Researcher: The target is the molybdopterin synthase sulfur carrier subunit from Solimonas, with this sequence: MQITFEFWGALRRAAGGDERTLALPAGAGSIGDALEALADAIPALGEYLETTAVAQGDRLLLRTEELEDGMRLALLPPVAGG

The starting design is a 90-residue minibinder: QKKLSSKKRKRLRILKKKFKAYKKEFLKPIDDEEAKETFDELEQAVIEAFEEKLPEDISDEEFEKELEKALEKFQQLFFSFIKKYYKKAQ

Predicted complex (target, then binder):
């Protein structure tokens, strides 16, 4: 299963780029599992991912939603106040 | 005040659980009182409209269809509102 993560805001610098594709284990898993795999691959993202919204196009995804092969997930950090 | 059947209460619980998850994932990180109020208003309106439209004998398939429609409409309205709090809008 391959998942592409798009990085926005501070996530771009932490990830060292605009996007990353990861190969995940085959079978059904959750968006949360995909984020765990991403944090394992790029540890610098770990502190950001707890507050990051996950979107597919204009659709917000919950961490409990089912992952599908070939998904393109936008990772959207909240705008810092102040 | 009409009492809801056991099946209908369980189904409404599923919808309410989804809204709780949306609060946790999308409202809690931004910690903004206006956003919390807007979410509560949208949540209440969607729950009330969904509750009024459910016949007592709705099939499981029809329920899942109506639930998906309600969540999708809510998502469109909520995403349009909340996106200013997230970086995708540049």
């Amino acid at each position: 299963m391959q998942i592409t993560f798009e990085f926005w805001g501070a996530l771009r610098r932490a990830a060292g780029g605009d996007e990353r594709t990861l190969a995940l284990p085959a079978g059904a898993g959750s968006i949360g599992d995909a984020l765990e795999a991403l944090a394992d691959a790029i540890p610098a993202l770990g502190e950001y991912l707890e507050t990051t919204a996950v979107a597919q196009g204009d659709r917000l995804l919950l961490r409990t939603e089912e992952l599908e092969d070939g998904m393109r997930l936008a990772l959207l950090p909240p705008v810092a106040g102040g | 005040q009409k009492k809801l059947s056991s099946k209908k209460r369980k189904r409404l619980r599923i919808l309410k659980k989804k809204f709780k998850a949306y609060k946790k994932e999308f409202l809690k990180p931004i910690d903004d009182e206006e956003a919390k109020e807007t979410f509560d208003e949208l949540e209440q309106a969607v729950i009330e409209a969904f509750e009024e439209k459910l016949p007592e004998d709705i099939s499981d398939e029809e329920f899942e269809k109506e639930l998906e429609k309600a969540l999708e409409k809510f998502q469109q309205l909520f995403f349009s509102f909340i996106k200013k709090y997230y970086k995708k809008a540049q």

Where does it sit?

Modeller: On a patch of strands and loops where the target's hydrophobic Leu60, Leu62, Leu76 and Val79 lie among its charged Asp58, Arg59 and Arg63. The binder meets it mainly with its first and third helices. All structures and binding effects here are computed, and none has been checked by experiment. Each variant is compared with the template, the best design so far.

Researcher: Does E25V+F78Y cost us anything in binding to the target?

Modeller: Yes, predicted binding drops. In the template, binder Glu25 forms a salt bridge with target Arg63 and hydrogen-bonds to its backbone, while binder Phe78 rests on target Leu60. Valine removes the charge and tyrosine adds a hydroxyl near a hydrophobic contact. Either could hurt, but the variant has no reliable placement to inspect.

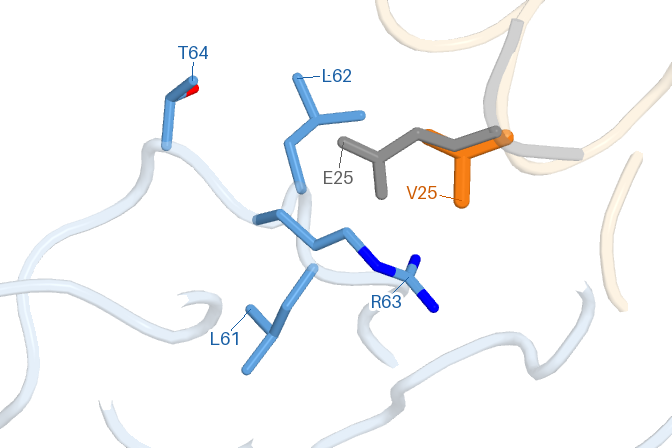
E25V near target Leu62 and Arg63, with the old side chain gray, the new one orange and target residues blue. The close-ups each come from a single predicted structure, whose polar contacts are dashed; the text counts only contacts that most of the models share.

Researcher: Characterise the binding outcome of Q76R.

Modeller: Essentially unchanged binding is predicted. Neither glutamine nor arginine holds a steady target contact from this spot on the third helix, so the template stays.

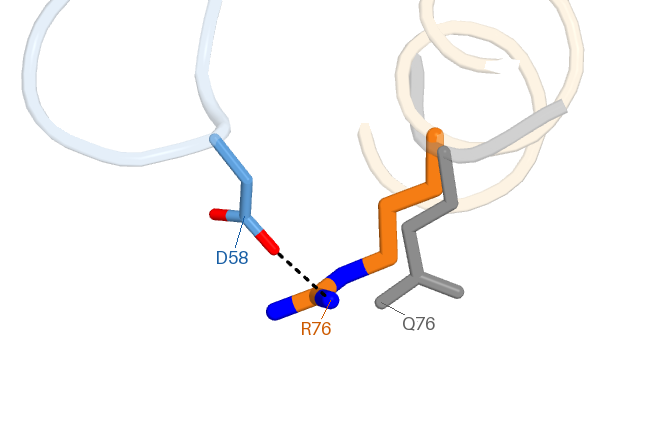
Q76R with target Asp58.

Researcher: How does Y85F change affinity for the target?

Modeller: It probably leaves it unchanged, by the prediction. Binder residue 85 hydrogen-bonds to target Val79 backbone to backbone, which needs no hydroxyl. Binder Phe26 picks up target Leu61 without evident benefit, and the swap is not kept.

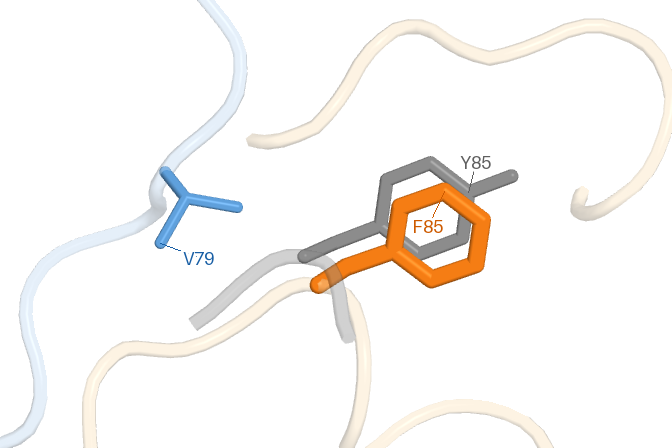
Y85F with target Val79.

Researcher: Does Y22A+P29V+E72S make this a weaker binder of the target?

Modeller: Yes, it is predicted to be weaker, with no dependable pose. The binder's Tyr22 lies against target Leu62, its loop residue Pro29 meets target Thr51, and its Glu72 grazes target Arg59. Losing aromatic packing or loop rigidity could matter, but the swaps cannot be separated.

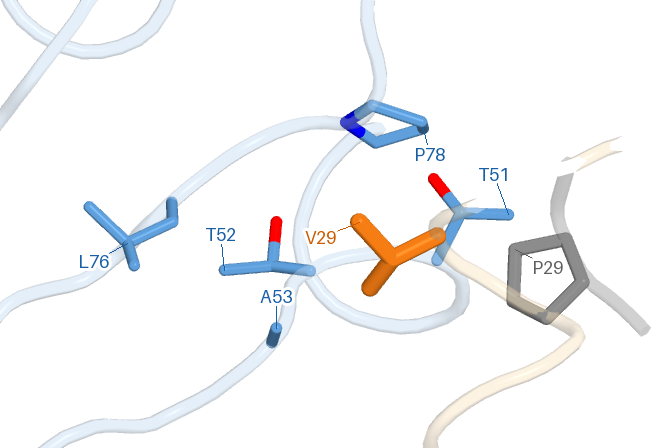
P29V, laid onto the template's pose, near target Thr51, Ala53 and Leu76.

Researcher: What happens to binding if we go with A21K+Y85H?

Modeller: Modelled binding gets weaker, and the placement becomes uncertain. Binder Ala21 sits against target Leu62, where a long, charged lysine may fit poorly. Histidine could in principle keep binder Tyr85's backbone bond to target Val79, but either swap may be responsible.

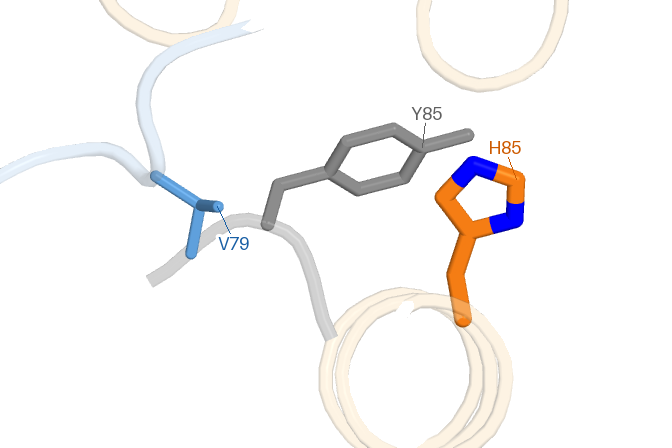
Y85H, laid onto the template's pose, with target Val79.

Researcher: How would E25M change the interaction with the target?

Modeller: It would be expected to weaken it, and no clear pose emerges. Methionine might still cover target Leu62, but it cannot reproduce glutamate's salt bridge and hydrogen bond to target Arg63. This lone swap suggests those polar contacts matter.

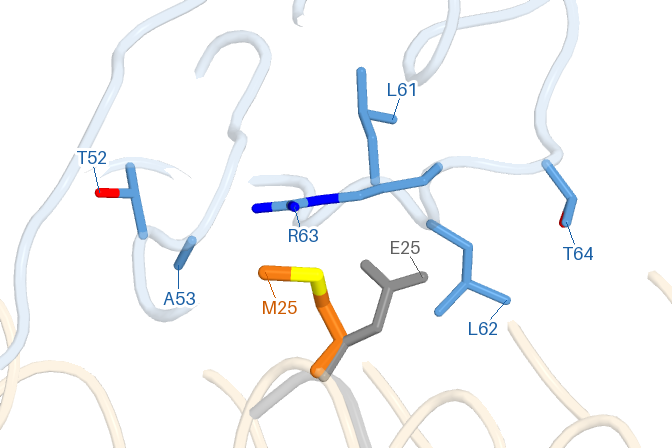
E25M near target Leu61, Leu62 and Arg63.

Researcher: Does F26M cost us anything in binding?

Modeller: Yes, computed binding falls, and the pose is unresolved. Binder Phe26, on the first helix, nestles against target Ala53, Leu60 and Leu62. Methionine is hydrophobic too, so the patch probably prefers the broad, rigid ring. The starting design remains the template.

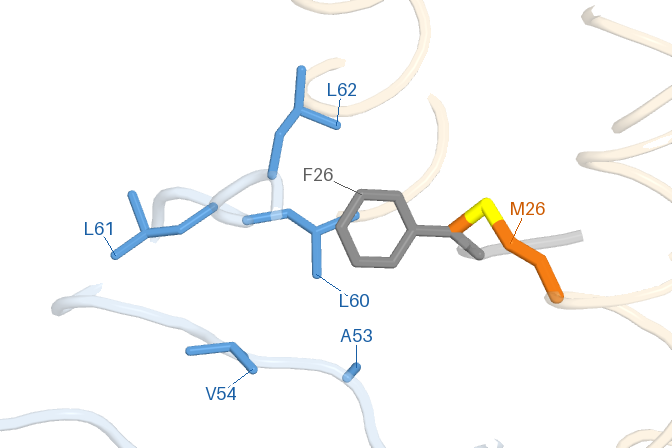
F26M among target Ala53, Leu60 and Leu62.

Researcher: Characterise the binding outcome of K23R+Q75G+Q76R.

Modeller: Improved binding is predicted, and this becomes the template. Binder Gln75 packs against target Arg59 and Leu60 and bonds to the latter's backbone, whereas glycine only brushes the target. Binder Arg76 now reaches target Asp58, and residue 23 makes no lasting contact either way.

The pose also shifts. The binder's backbone bond to target Val79 passes from Tyr85 to Pro29, its Phe26 gains target Leu61, and its Phe79 gains target Ala55, while its Tyr86 leaves target Ala53 and Pro78. This reseating may explain the gain, though no single swap can be credited.

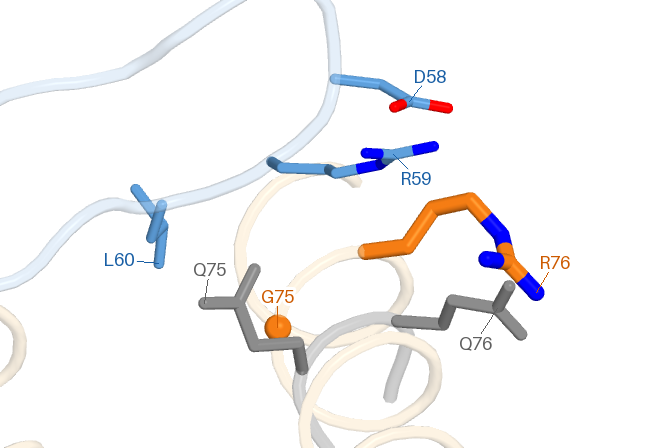
Q75G+Q76R beside target Asp58, Arg59 and Leu60.

Researcher: How does G75K+R76Y change affinity for the target?

Modeller: It probably raises it, going by the prediction, and both swaps carry forward. Binder Lys75 packs against target Leu60, bonds to it backbone to backbone, and forms a salt bridge with target Glu65, plausibly outweighing repulsion from target Arg59. Binder Tyr76 keeps the contact with target Asp58.

On the binder's first helix, Lys28 gains target Glu50 and Thr51 but nears the target's positive Arg63. The binder's Ala21 loses its packing with target Leu62, its Phe26 leaves target Ala53, and its Glu25 loses the bond to target Arg63's backbone.

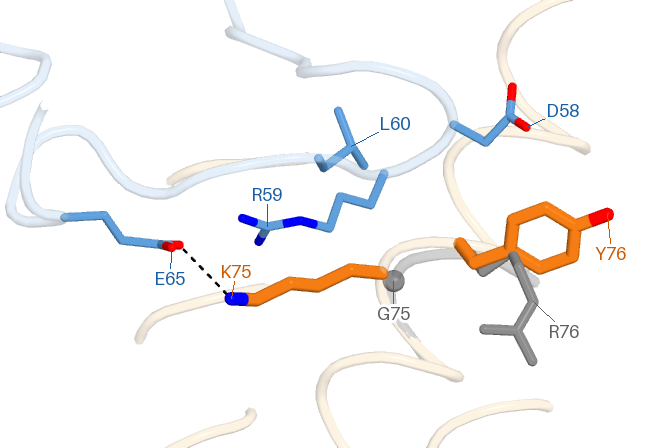
G75K+R76Y with target Asp58, Arg59, Leu60 and Glu65.

Researcher: Does F26M+K75I+F79V make this a weaker binder?

Modeller: Yes, far weaker in the prediction, with no trustworthy pose. It repeats the unfavorable methionine, removes the charge that pairs with target Glu65, and shrinks binder Phe79, which spans a surface including target Trp8, Ala55, Leu60 and Leu76. Each could contribute.

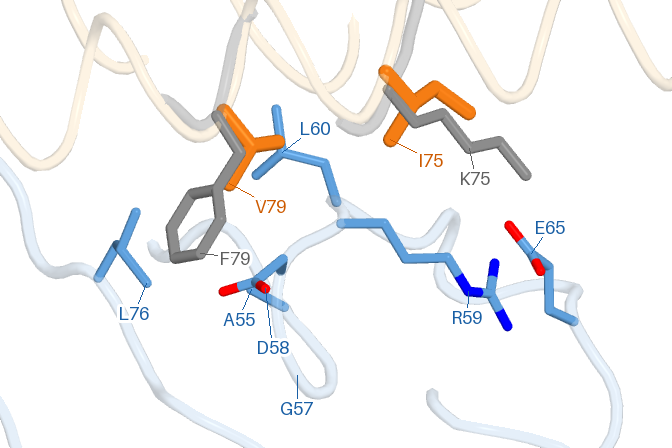
K75I+F79V, laid onto the template's pose, near target Ala55, Leu60, Glu65 and Leu76.

Researcher: What happens to binding if we go with D31P+K75G?

Modeller: Predicted binding gets much weaker. Glycine gives up the salt bridge to target Glu65 and the grip on target Leu60. Binder Lys28 loses its contacts too, although the earlier ones of binder Ala21, Glu25 and Phe26 return. In the binder's loop, Pro31 skims target Val79, where aspartate has no steady partner. Losing lysine is the likelier cause, but proline may also strain the loop.

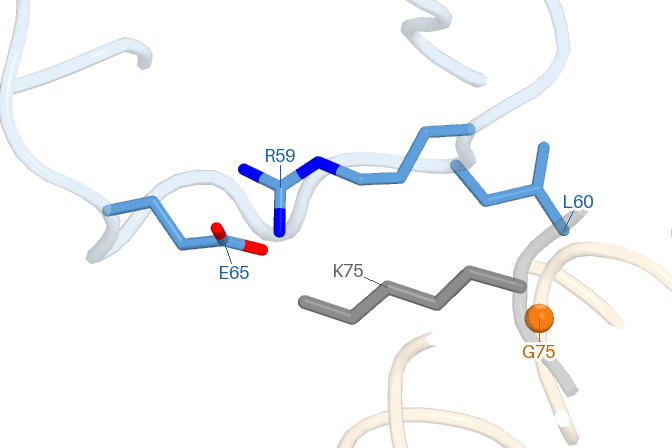
K75G with target Arg59, Leu60 and Glu65.

Researcher: How would Y85E change the interaction with the target?

Modeller: It would strengthen it, as modelled, and Glu85 joins the template. Tyrosine leans on target Val79, while glutamate holds no steady contact, so the benefit seems indirect. Binder Ile30 and Ala89 now meet that valine, and binder Pro29 reaches target Leu76. That may outweigh the packing lost between binder Glu25, Phe79 and Ile82 and target Arg63, Trp8 and Leu60, respectively.

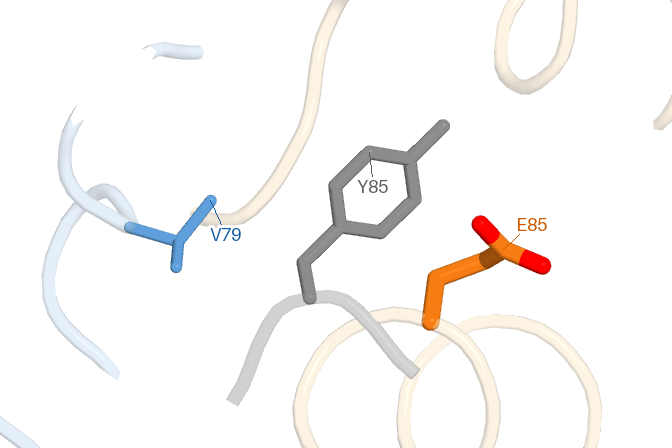
Y85E with target Val79.

Researcher: Does D31S cost us anything in binding?

Modeller: No cost; predicted binding holds. Neither aspartate nor serine engages the target consistently from this loop position, and the template keeps Asp31.

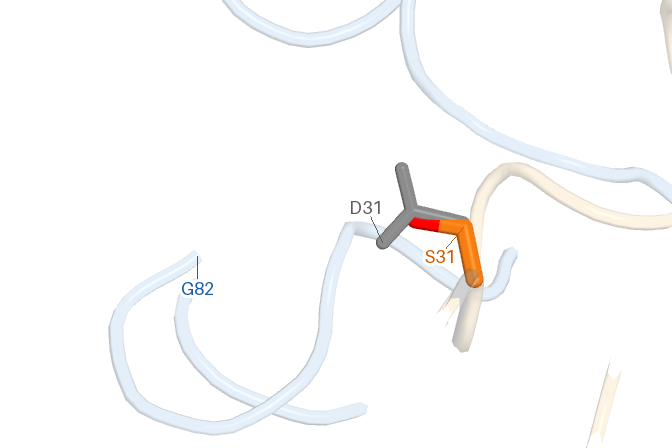
D31S with target Gly82.

Researcher: Characterise the binding outcome of A21E+F26Y+K75G.

Modeller: Severely impaired binding is predicted, without a settled pose. Glutamate puts a charge where alanine just reaches target Leu62, tyrosine adds a hydroxyl to the ring lying on target Leu60, Leu61 and Leu62, and glycine removes the bridge to target Glu65. Polar groups may be costly against those leucines, but the blame cannot be apportioned.

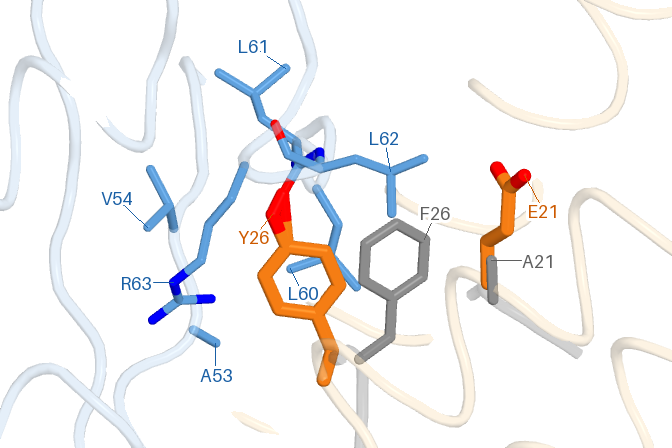
A21E+F26Y near target Leu60, Leu61, Leu62 and Arg63.

Researcher: How does D31E+D32E change affinity for the target?

Modeller: It probably lowers it, and the computed drop is large. Neither binder loop position has a stable target contact before or after, and binder Ala21 and Phe79 even regain target Leu62 and Trp8, respectively. The contacts do not explain this result.

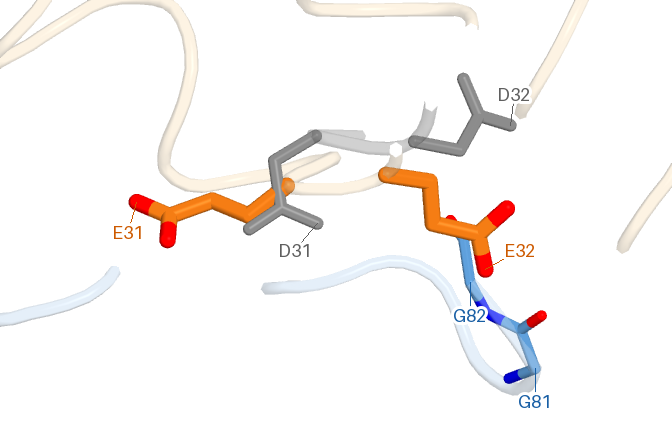
D31E+D32E with target Gly81 and Gly82.

Researcher: Does P29V+A89L make this a weaker binder?

Modeller: Yes, it is expected to be much weaker. Yet binder Val29 keeps proline's packing against target Ala53 and Leu76 and its backbone bond to target Val79, which binder Leu89 touches just as alanine does. A looser loop or crowding by leucine is possible, but the contacts reveal no cause.

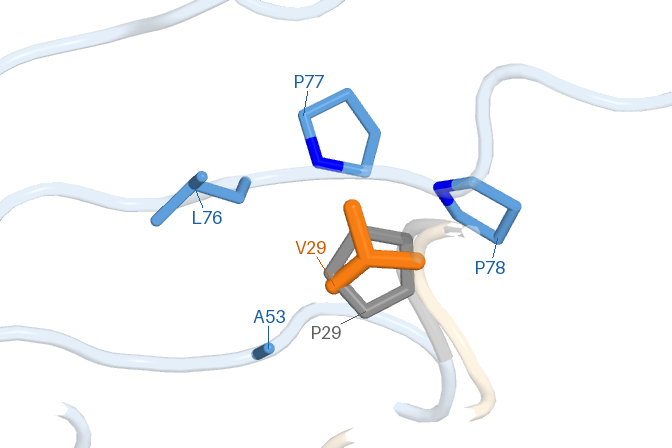
P29V near target Ala53, Leu76, Pro77 and Pro78.

Researcher: What happens to binding if we go with Y76R?

Modeller: It improves in the prediction, and the swap is kept. Tyrosine lies against target Asp58, while arginine reaches both that residue and target Arg59. A positive charge may suit the aspartate, though no salt bridge appears. Since Q76R makes no difference in the starting design, the benefit probably depends on the shifted pose. It also suggests that lysine drives the gain from G75K+R76Y.

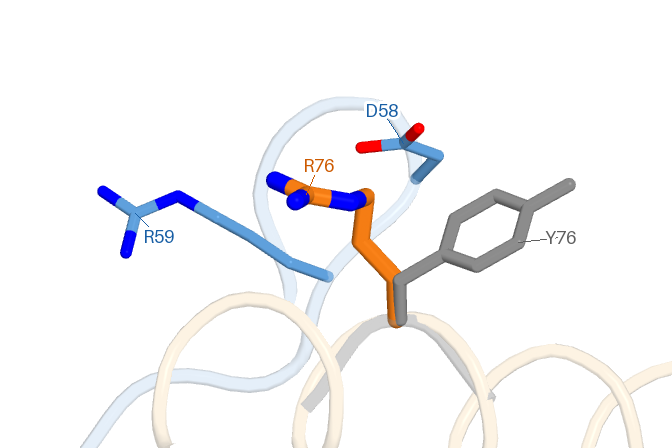
Y76R beside target Asp58 and Arg59.

Researcher: Which design is best overall?

Modeller: The one carrying K23R+Q75K+Q76R+Y85E, predicted to bind far better than the start: QKKLSSKKRKRLRILKKKFKAYRKEFLKPIDDEEAKETFDELEQAVIEAFEEKLPEDISDEEFEKELEKALEKFKRLFFSFIKKEYKKAQ

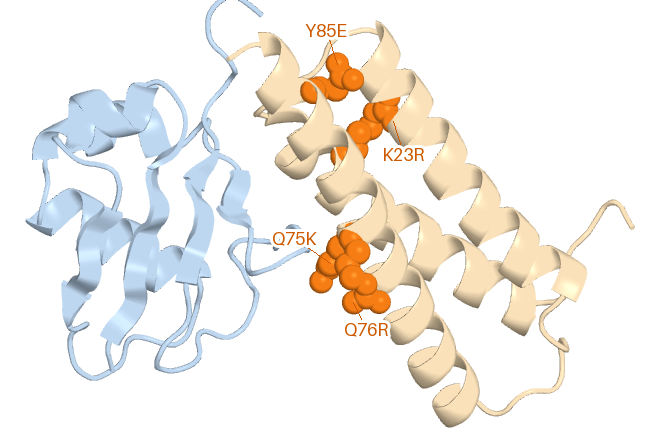
The whole final complex, with the target pale blue, the binder pale orange and side chains that differ from the start as orange spheres.

Researcher: What does this target want from a binder?

Modeller: The predictions favor an aromatic core. The binder's Tyr22, Phe26, Phe78 and Phe79 cover the target's run from Leu60 to Leu62, with the clearest evidence for phenylalanine at 26. Binder Pro29, Ile30, Tyr86 and Ala89 gather around target Val79, the proline supplying a backbone hydrogen bond.

Around that core, they favor complementary charges: binder Glu25 for target Arg63, binder Lys75 for target Glu65, and binder Arg76 beside target Asp58. Binder Glu72 also pairs with target Arg59, and glutamate outperforms tyrosine at binder position 85 in the later pose.

They argue against methionine at binder positions 25 or 26, and against lengthening both loop aspartates, 31 and 32. On evidence from combined swaps only, they also discourage replacing the binder's Pro29 or Lys75, shrinking its Tyr22 or Phe79, enlarging its Ala89, or adding polar groups against the target's leucines.